User: What surface does this minibinder cover on its target, the tRNA-dihydrouridine(16/17) synthase of Emiliania huxleyi?

Target: RLVLAPMVGASELPFRLLSRKYGADLCYTPMIYSARFVEDDAYRQAELRTAPGDAPLVAHFCGNCPATLLKAARLAEPHVCAVDLNLGCPQRVAHSGNFGSYLCATAEGRATVLSIVRTLSSHLRVPVFCKIRLLDELDETLSFVRQLRDAGCALLAVHGRYRGSATRRRDGPAHLEQVAAVVAEVKRAAGEQMPVLSNGNVRSAADLLSALAATGADGVMSAEGALDDPAIF

Starting binder: HHHNYNLPSGGSPEGRKALLAAILALFRELLDRIIARGGKSPERAREFRAEYDRLADRMLAAPRADRPAIYAELARLFRRVEQ

Modelled complex:
């Protein structure tokens, strides 16, 4: 089965695995609760077992504790090509658990995120990716993106919609112009330029290509695994 | 202590080019699936694939700044194929 979102690990696999025999995309796990992954062996085995066979796997974690996330990531490390932080989930469970996009909503939460990224990137043998939503103000988004890069984020997926708040609606069209601004900000770096993926609801292959055209992003990602839906084709 | 494979970083020119090639391979596979589902004649299918391959070759040769325009051409191709 082909996963349609181009979730290519920028540092490890695309250069070596451009063979059509193995495919060209990354397979993300569903969102994994990091504390439960550490504590519950049956949960851990199930989350790793549901990964596609030979496709490169990314472990997609949520949480807010650097130590817990490091433990979870180390347990996943032998089985994955990268570890990803879910920093964009806007659901009620993320609000009550203070993870996902809600963790990014405050300066204190963003400092916690940066601590997590530094901890993971300095201790793991695999790269650390991040998946975020736009913050309420573009300048906040751009500052956070620079900080994530500097903390060791190796690939950033940006959902072009807000989390949803009293001042910014979650619904409506994706703000691809703000995703383009993120891409432009990253491209201004003098050294290595962190790859940026445009992430949003996908209705067709043409929509994926149009998002790449509009944003200048290095790739696209489906926000919720929508590309496995036959209706997209 | 950290063991890393000696692979190009995704932010390096080599890593960015590898990422681009992977994306183009993915969309090539999507094109093939859409063509097969749509019941295109063999001749029409060859024409669509040839157009894709020309655009992909242009993309691989293009400066990064020129890629958005080529992605727009690819989007238009896919809309035609999906009809």
């Amino acid at each position: 089965r082909l996963v349609l979102a181009p979730m290519v690990g920028a540092s490890e696999l695309p250069f070596r695995l451009l063979s059509r025999k193995y495919g060209a995309d990354l397979c993300y796990t569903p969102m994994i609760y990091s504390a439960r992954f550490v504590e519950d062996d049956a949960y851990r085995q199930a989350e790793l077992r549901t990964a596609p066979g030979d496709a490169p796997l990314v472990a997609h974690f949520c949480g807010n504790c650097p130590a817990t996330l490091l433990k979870a990531a180390r347990l996943a490390e032998p089985h994955v090509c990268a570890v990803d932080l879910n920093l964009g989930c806007p659901q009620r469970v993320a609000h009550s658990g203070n993870f996902g996009s809600y963790l990014c909503a405050t300066a204190e939460g963003r400092a916690t995120v940066l601590s997590i990224v530094r901890t993971l990137s300095s201790h793991l043998r695999v790269p650390v990716f991040c998946k975020i939503r736009l913050l309420d103000e573009l300048d906040e988004t751009l500052s956070f993106v620079r900080q994530l890069r500097d903390a060791g984020c190796a690939l950033l997926a940006v959902h072009g919609r807000y989390r949803g708040s009293a001042t910014r609606r979650r619904d409506g069209p994706a703000h691809l112009e703000q995703v383009a601004a993120v891409v432009a900000e990253v491209k201004r770096a003098a050294g290595e330029q962190m790859p940026v993926l445009s992430n949003g609801n996908v209705r067709s292959a043409a929509d994926l290509l149009s998002a790449l055209a509009a944003t200048g992003a290095d790739g696209v990602m489906s926000a919720e695994g929508a590309l496995d839906d036959p209706a997209i084709f | 202590h950290h063991h890393n494979y000696n692979l190009p970083s995704g932010g390096s020119p080599e890593g960015r080019k590898a990422l681009l090639a992977a994306i183009l391979a993915l969309f090539r596979e999507l094109l093939d699936r859409i063509i097969a589902r749509g019941g295109k004649s063999p001749e029409r299918a060859r024409e669509f694939r040839a157009e894709y391959d020309r655009l992909a070759d242009r993309m691989l040769a293009a400066p990064r700044a020129d890629r958005p325009a080529i992605y727009a051409e690819l989007a238009r191709l896919f809309r035609r194929v999906e009809q």

Advisor: It covers a largely hydrophobic helical patch around target Ala205, Leu209 and Ala213, and a polar edge formed by Lys187, Glu192, Gln193 and Asp218. The structures and binding effects discussed here are a prediction model's estimates, presumably sensible but unmeasured. Each candidate mutates the parent, the best binder so far.

User: What does G10T/G15E/L30Y/R33E do?

Advisor: Binder Gly10 grazes target Gln193 and Pro195, Leu30 rests on target Phe233, and the other two lack steady contacts. This candidate is a far poorer predicted binder. It has no reliable pose, so contacts cannot reveal the cause.

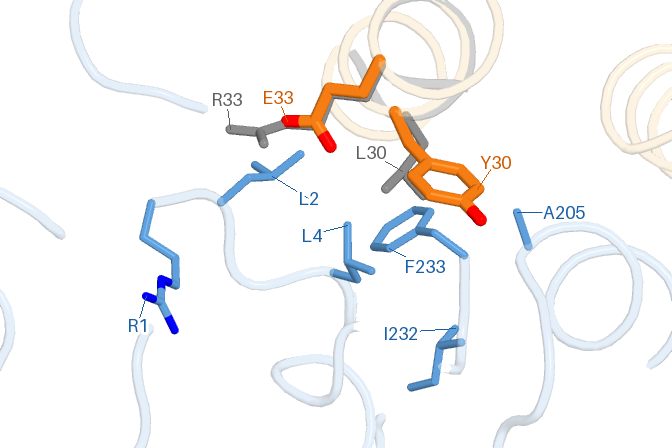
L30Y and R33E overlaid on the parent's pose near target Arg1 and Phe233, with old side chains gray, new ones orange and target residues blue. Each close-up shows one of several predicted models, with close polar atoms joined by dashes; the description keeps to bonds found in a majority of the models.

User: And H1N/R16L/A18M/I23N?

Advisor: Binder Arg16 brushes target Gln193, Ile23 brushes target Asp218 and Gly219, and His1 and Ala18 have no regular partners. The set is expected to help and becomes the parent. In a shifted pose, Leu16 packs against target Pro195, a plausible hydrophobic gain, though no mutation is isolated.

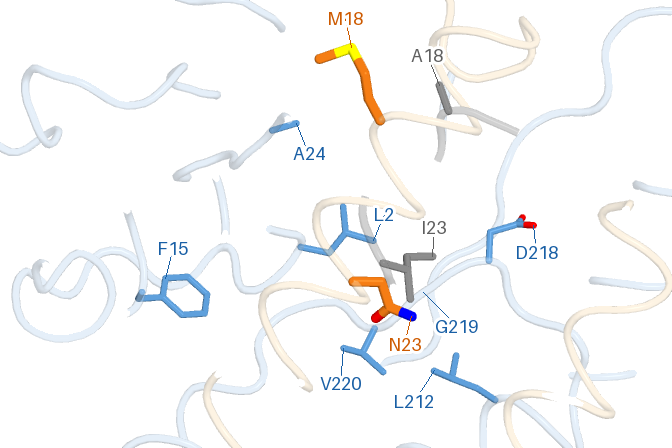
I23N and A18M, with target Leu212, Asp218 and Gly219.

User: What about L26F/R64Y?

Advisor: Binder Leu26 touches target Ala223 and Leu227. Arg64 bonds with target Gln193 and Asp218 but sits beside positive Lys187. The result is a better predicted binder, and both mutations carry forward. Phe26 now meets target Met7 and Gly23, while Tyr64 lies against target Lys187 and hydrogen-bonds to Asp218 and the Gly216 backbone. Relief of charge repulsion may contribute.

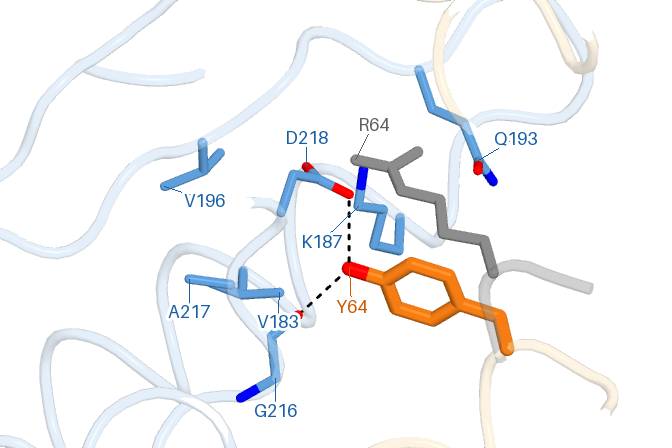
R64Y among target Lys187, Gly216 and Asp218.

User: How does F26T/L30M fare?

Advisor: Binder Phe26 contacts target Met7 and Gly23, and Leu30 contacts target Phe233. Predicted binding is about unchanged, so the parent stays. Thr26 only skims target Pro6, while Met30 adds target Leu208 and Ile232, perhaps offsetting any loss.

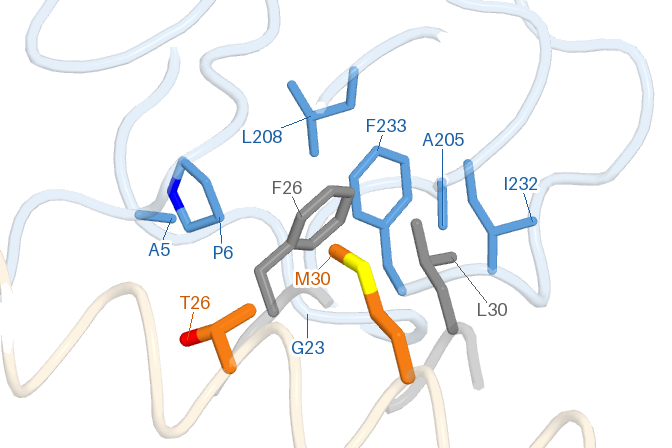
L30M and F26T, with target Pro6, Leu208 and Phe233.

User: And F27E/Y64R?

Advisor: Binder Phe27 covers target Leu208, Leu209 and Leu212, while Tyr64 holds the polar edge. The pair is expected to hurt badly. Glu27 keeps only target Leu209, and Arg64 returns beside target Lys187. Placing a carboxylate among leucines and restoring repulsion could both be costly.

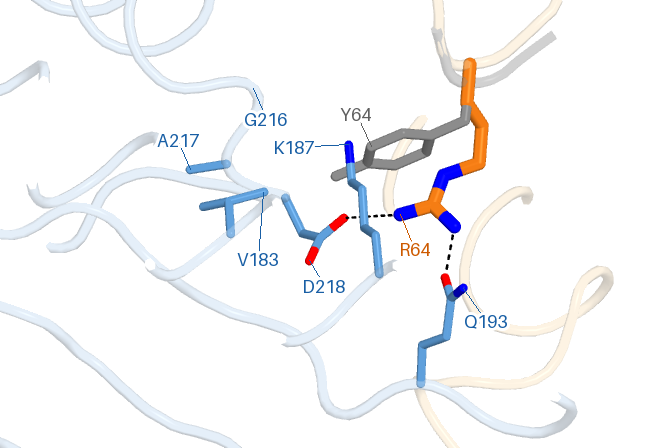
Y64R near target Lys187, Gln193 and Asp218.

User: What happens with F27A/L30Y?

Advisor: Binder Phe27 sits on those three leucines, and Leu30 on target Phe233. This is a much poorer predicted binder. Ala27 loses steady contact, while Tyr30 moves to target Ala205, Ala231 and Ile232. Uncovering the leucines is a likely cause, although Tyr30 may share the blame.

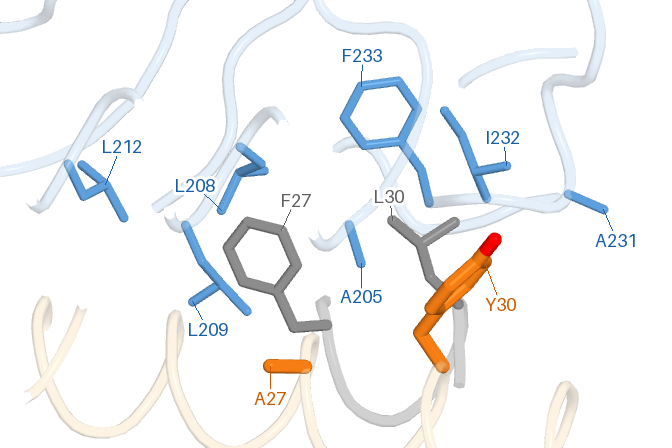
L30Y and F27A, with target Leu208, Leu209 and Ile232.

User: What about G10L/L19M?

Advisor: Binder Gly10, in a loop, lightly touches target Gln193 and Pro195, and Leu19, in the first helix, meets target Leu4 and Asp218. These mutations are expected to help, giving a new parent. The pose shifts, Leu10 nestles against target Phe129, Leu155 and Pro195, and Met19 contacts target Pro195 and Asp218. Together they probably bury more hydrophobic surface.

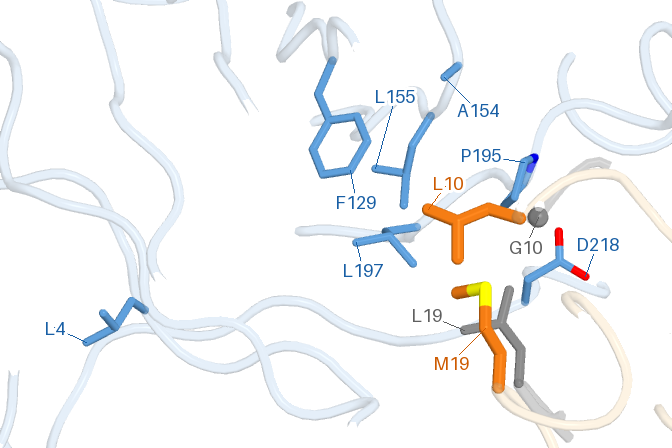
L19M and G10L beside target Phe129, Leu155 and Pro195.

User: And A21T/F27H/L74V/F78M?

Advisor: Binder Ala21 touches target Tyr22, while Phe27, Leu74 and Phe78 surround target Leu209. The combination is expected to hurt greatly. Thr21 loses its partner, and the other three reach only Leu209, suggesting a thinner hydrophobic cover.

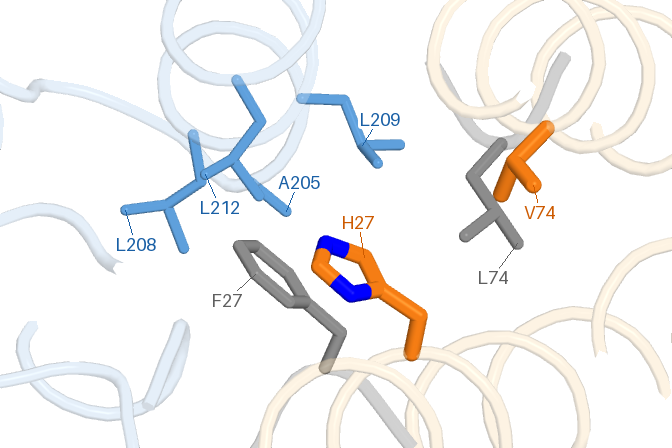
F27H and L74V, with target Leu208, Leu209 and Leu212.

User: How about F26L/L74M?

Advisor: In this parent, binder Phe26 leans on target Leu227 and Leu74 on target Leu209. The candidate is a comparable predicted binder and is not kept. Leu26 grazes target Phe15 and Leu17, while Met74 retains target Leu209, so the ring at 26 seems dispensable.

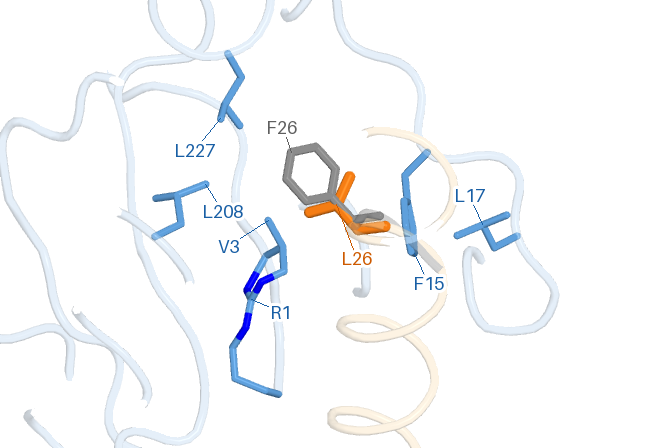
F26L, with target Phe15, Leu17 and Leu227.

User: What does Y5K/E29M do?

Advisor: Binder Tyr5 lies on target Pro56 and Cys81, and Glu29 just reaches target Leu18. Little change is expected, and the parent stands. Lys5 disengages while Met29 picks up target Tyr22, possibly an even trade.

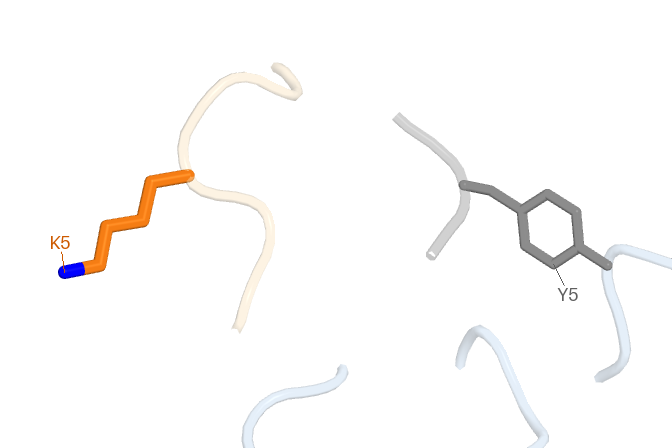
Y5K with the old binder overlaid on the new pose and no target residue close enough to draw.

User: And M18N/P68W?

Advisor: Binder Met18 contacts target Tyr22, and Pro68 contacts target Ala213. This makes a poorer predicted binder. Asn18 loses contact, and Trp68 lands on target Thr215 and Gly216 in a shifted pose. Either lost packing or added bulk could be responsible.

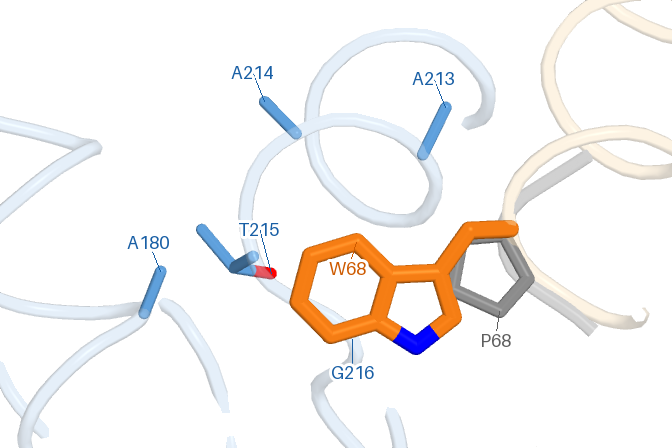
P68W near target Ala213, Thr215 and Gly216.

User: What about M19F/A56S/Y64R/L74M?

Advisor: Binder Met19 meets target Pro195 and Asp218, Tyr64 meets target Lys187 and Gly216, and Leu74 meets target Leu209. Ala56 has no steady partner. The set is expected to hurt severely. No dependable pose emerges, so crowding at 19 and repulsion at 64 are only guesses.

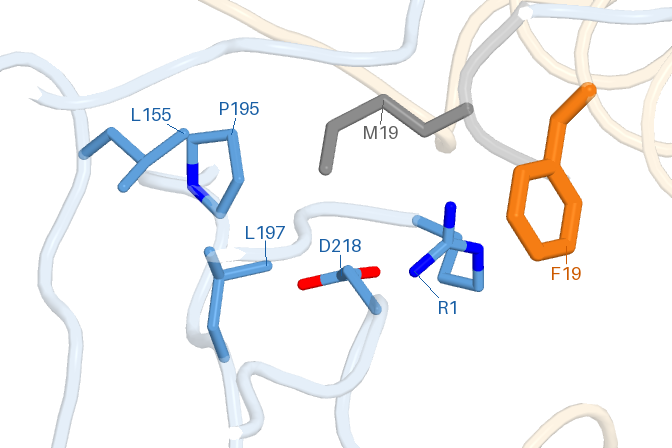
M19F overlaid on the parent's pose, with target Leu155, Pro195 and Asp218.

User: How does N1S/S12H/M19H/F78Y fare?

Advisor: Binder Asn1 is free, Ser12 skims target Glu192, Met19 touches target Pro195 and Asp218, and Phe78 covers target Ala205, Ala206 and Leu209. It is a far poorer predicted binder. Tyr78 keeps those contacts, but His19 moves to target Leu4, and Leu16 also leaves target Pro195. Disrupted packing there may explain the drop.

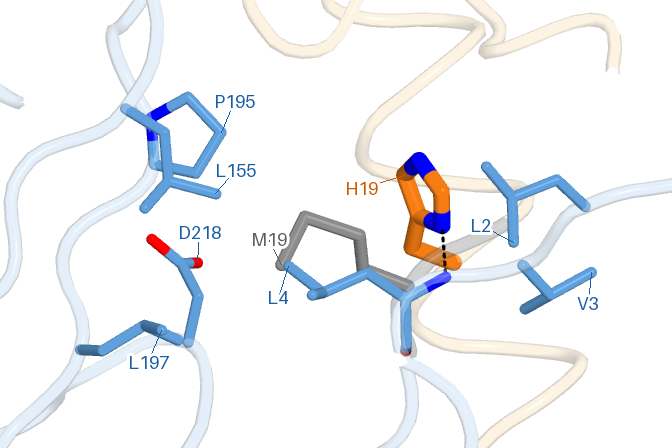
M19H, with target Leu4, Pro195 and Asp218.

User: And N1H/N23I?

Advisor: Binder Asn1 has no partner, while Asn23 hydrogen-bonds to the backbones of target Arg1 and Asp218. The pair is expected to be roughly neutral, leaving the parent in place. Ile23 packs against target Arg1 and Gly219, perhaps compensating. This hints that the earlier gain owed more to R16L or A18M.

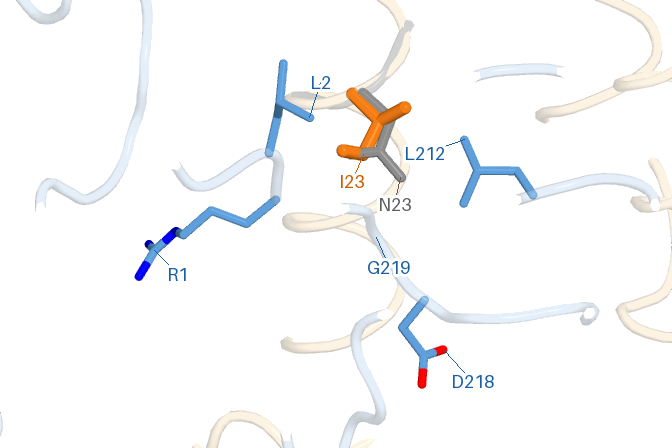
N23I beside target Arg1, Asp218 and Gly219.

User: What happens with M18W/L74D?

Advisor: Binder Met18 rests on target Tyr22, and Leu74 on target Leu209. These mutations are expected to hurt. Trp18 finds no steady contact, and Asp74 remains against the leucine, where a charge is probably unfavorable.

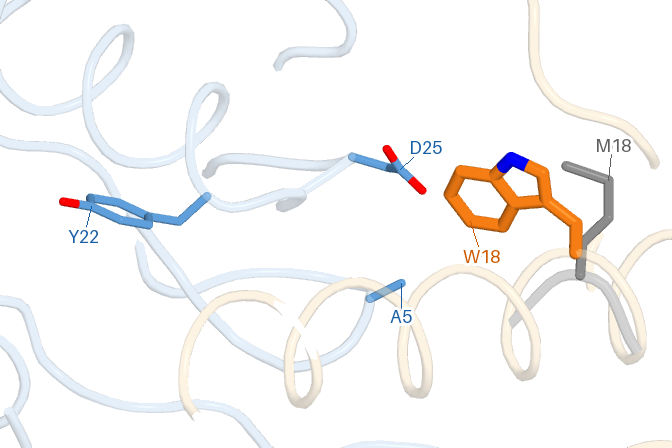
M18W, with target Ala5, Tyr22 and Asp25.

User: What about F26L/Y64R?

Advisor: Binder Phe26 touches target Leu227, and Tyr64 engages target Lys187 and Gly216. The candidate is a poorer predicted binder. Arg64 regains its salt bridge to target Asp218 but again sits near Lys187. Since F26L is tolerated alongside L74M, arginine is the likelier culprit, perhaps through repulsion.

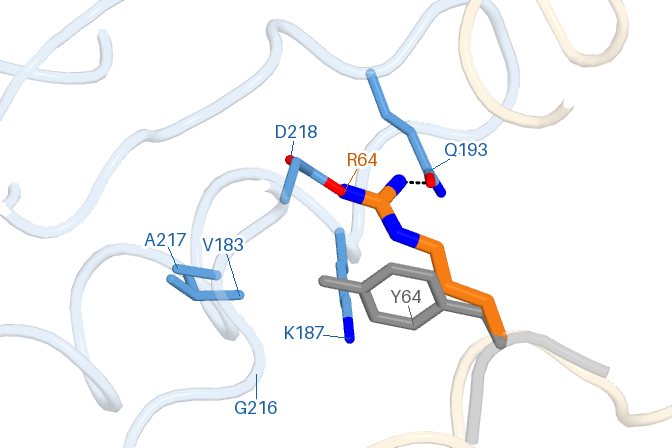
Y64R among target Lys187, Gly216 and Asp218.

User: And N1S/Y71H?

Advisor: Binder Asn1 is unengaged, and Tyr71 spans target Leu209, Leu212 and Ala213. Predicted binding stays about level, so neither mutation is kept. His71 retains target Leu212 and Ala213, which may suffice.

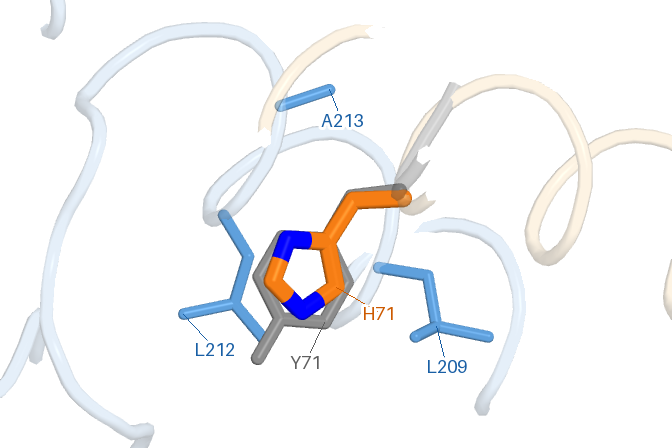
Y71H beside target Leu209, Leu212 and Ala213.

User: Which design comes out best, and what does this target want?

Advisor: The best carries H1N/G10L/R16L/A18M/L19M/I23N/L26F/R64Y and is a far better predicted binder than the start.

Final binder: NHHNYNLPSLGSPEGLKMMLAANLAFFRELLDRIIARGGKSPERAREFRAEYDRLADRMLAAPYADRPAIYAELARLFRRVEQ

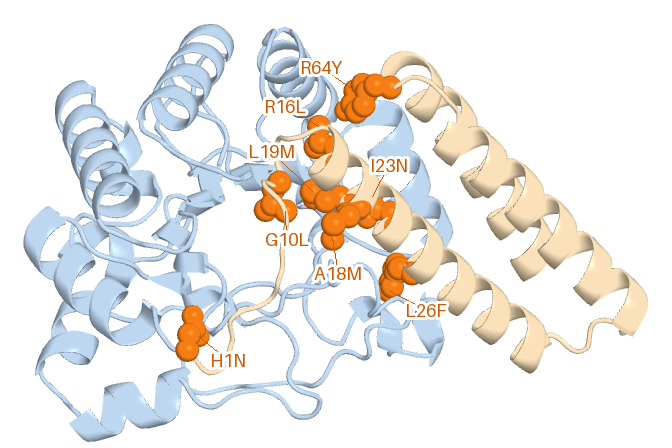
The final complex, with the target pale blue, the binder pale orange and side chains that differ from the start as orange spheres.

Because mutations come in groups, individual roles are inferred. The predictions favor large hydrophobic side chains around target Leu209, especially binder Phe27, supported by Phe78 and leucine or methionine at 74. They also favor binder Leu10, Leu16 and Met19 around target Pro195, Met18 against target Tyr22, and a neutral, hydrogen-bonding Tyr64 beside target Lys187.

Binder positions 1, 5, 23, 26, 29 and 71 appear more forgiving. The predictions argue against small or polar residues at 27, aspartate at 74, rings at 19 and arginine at 64, and possibly against tyrosine at 30 and tryptophan at 68.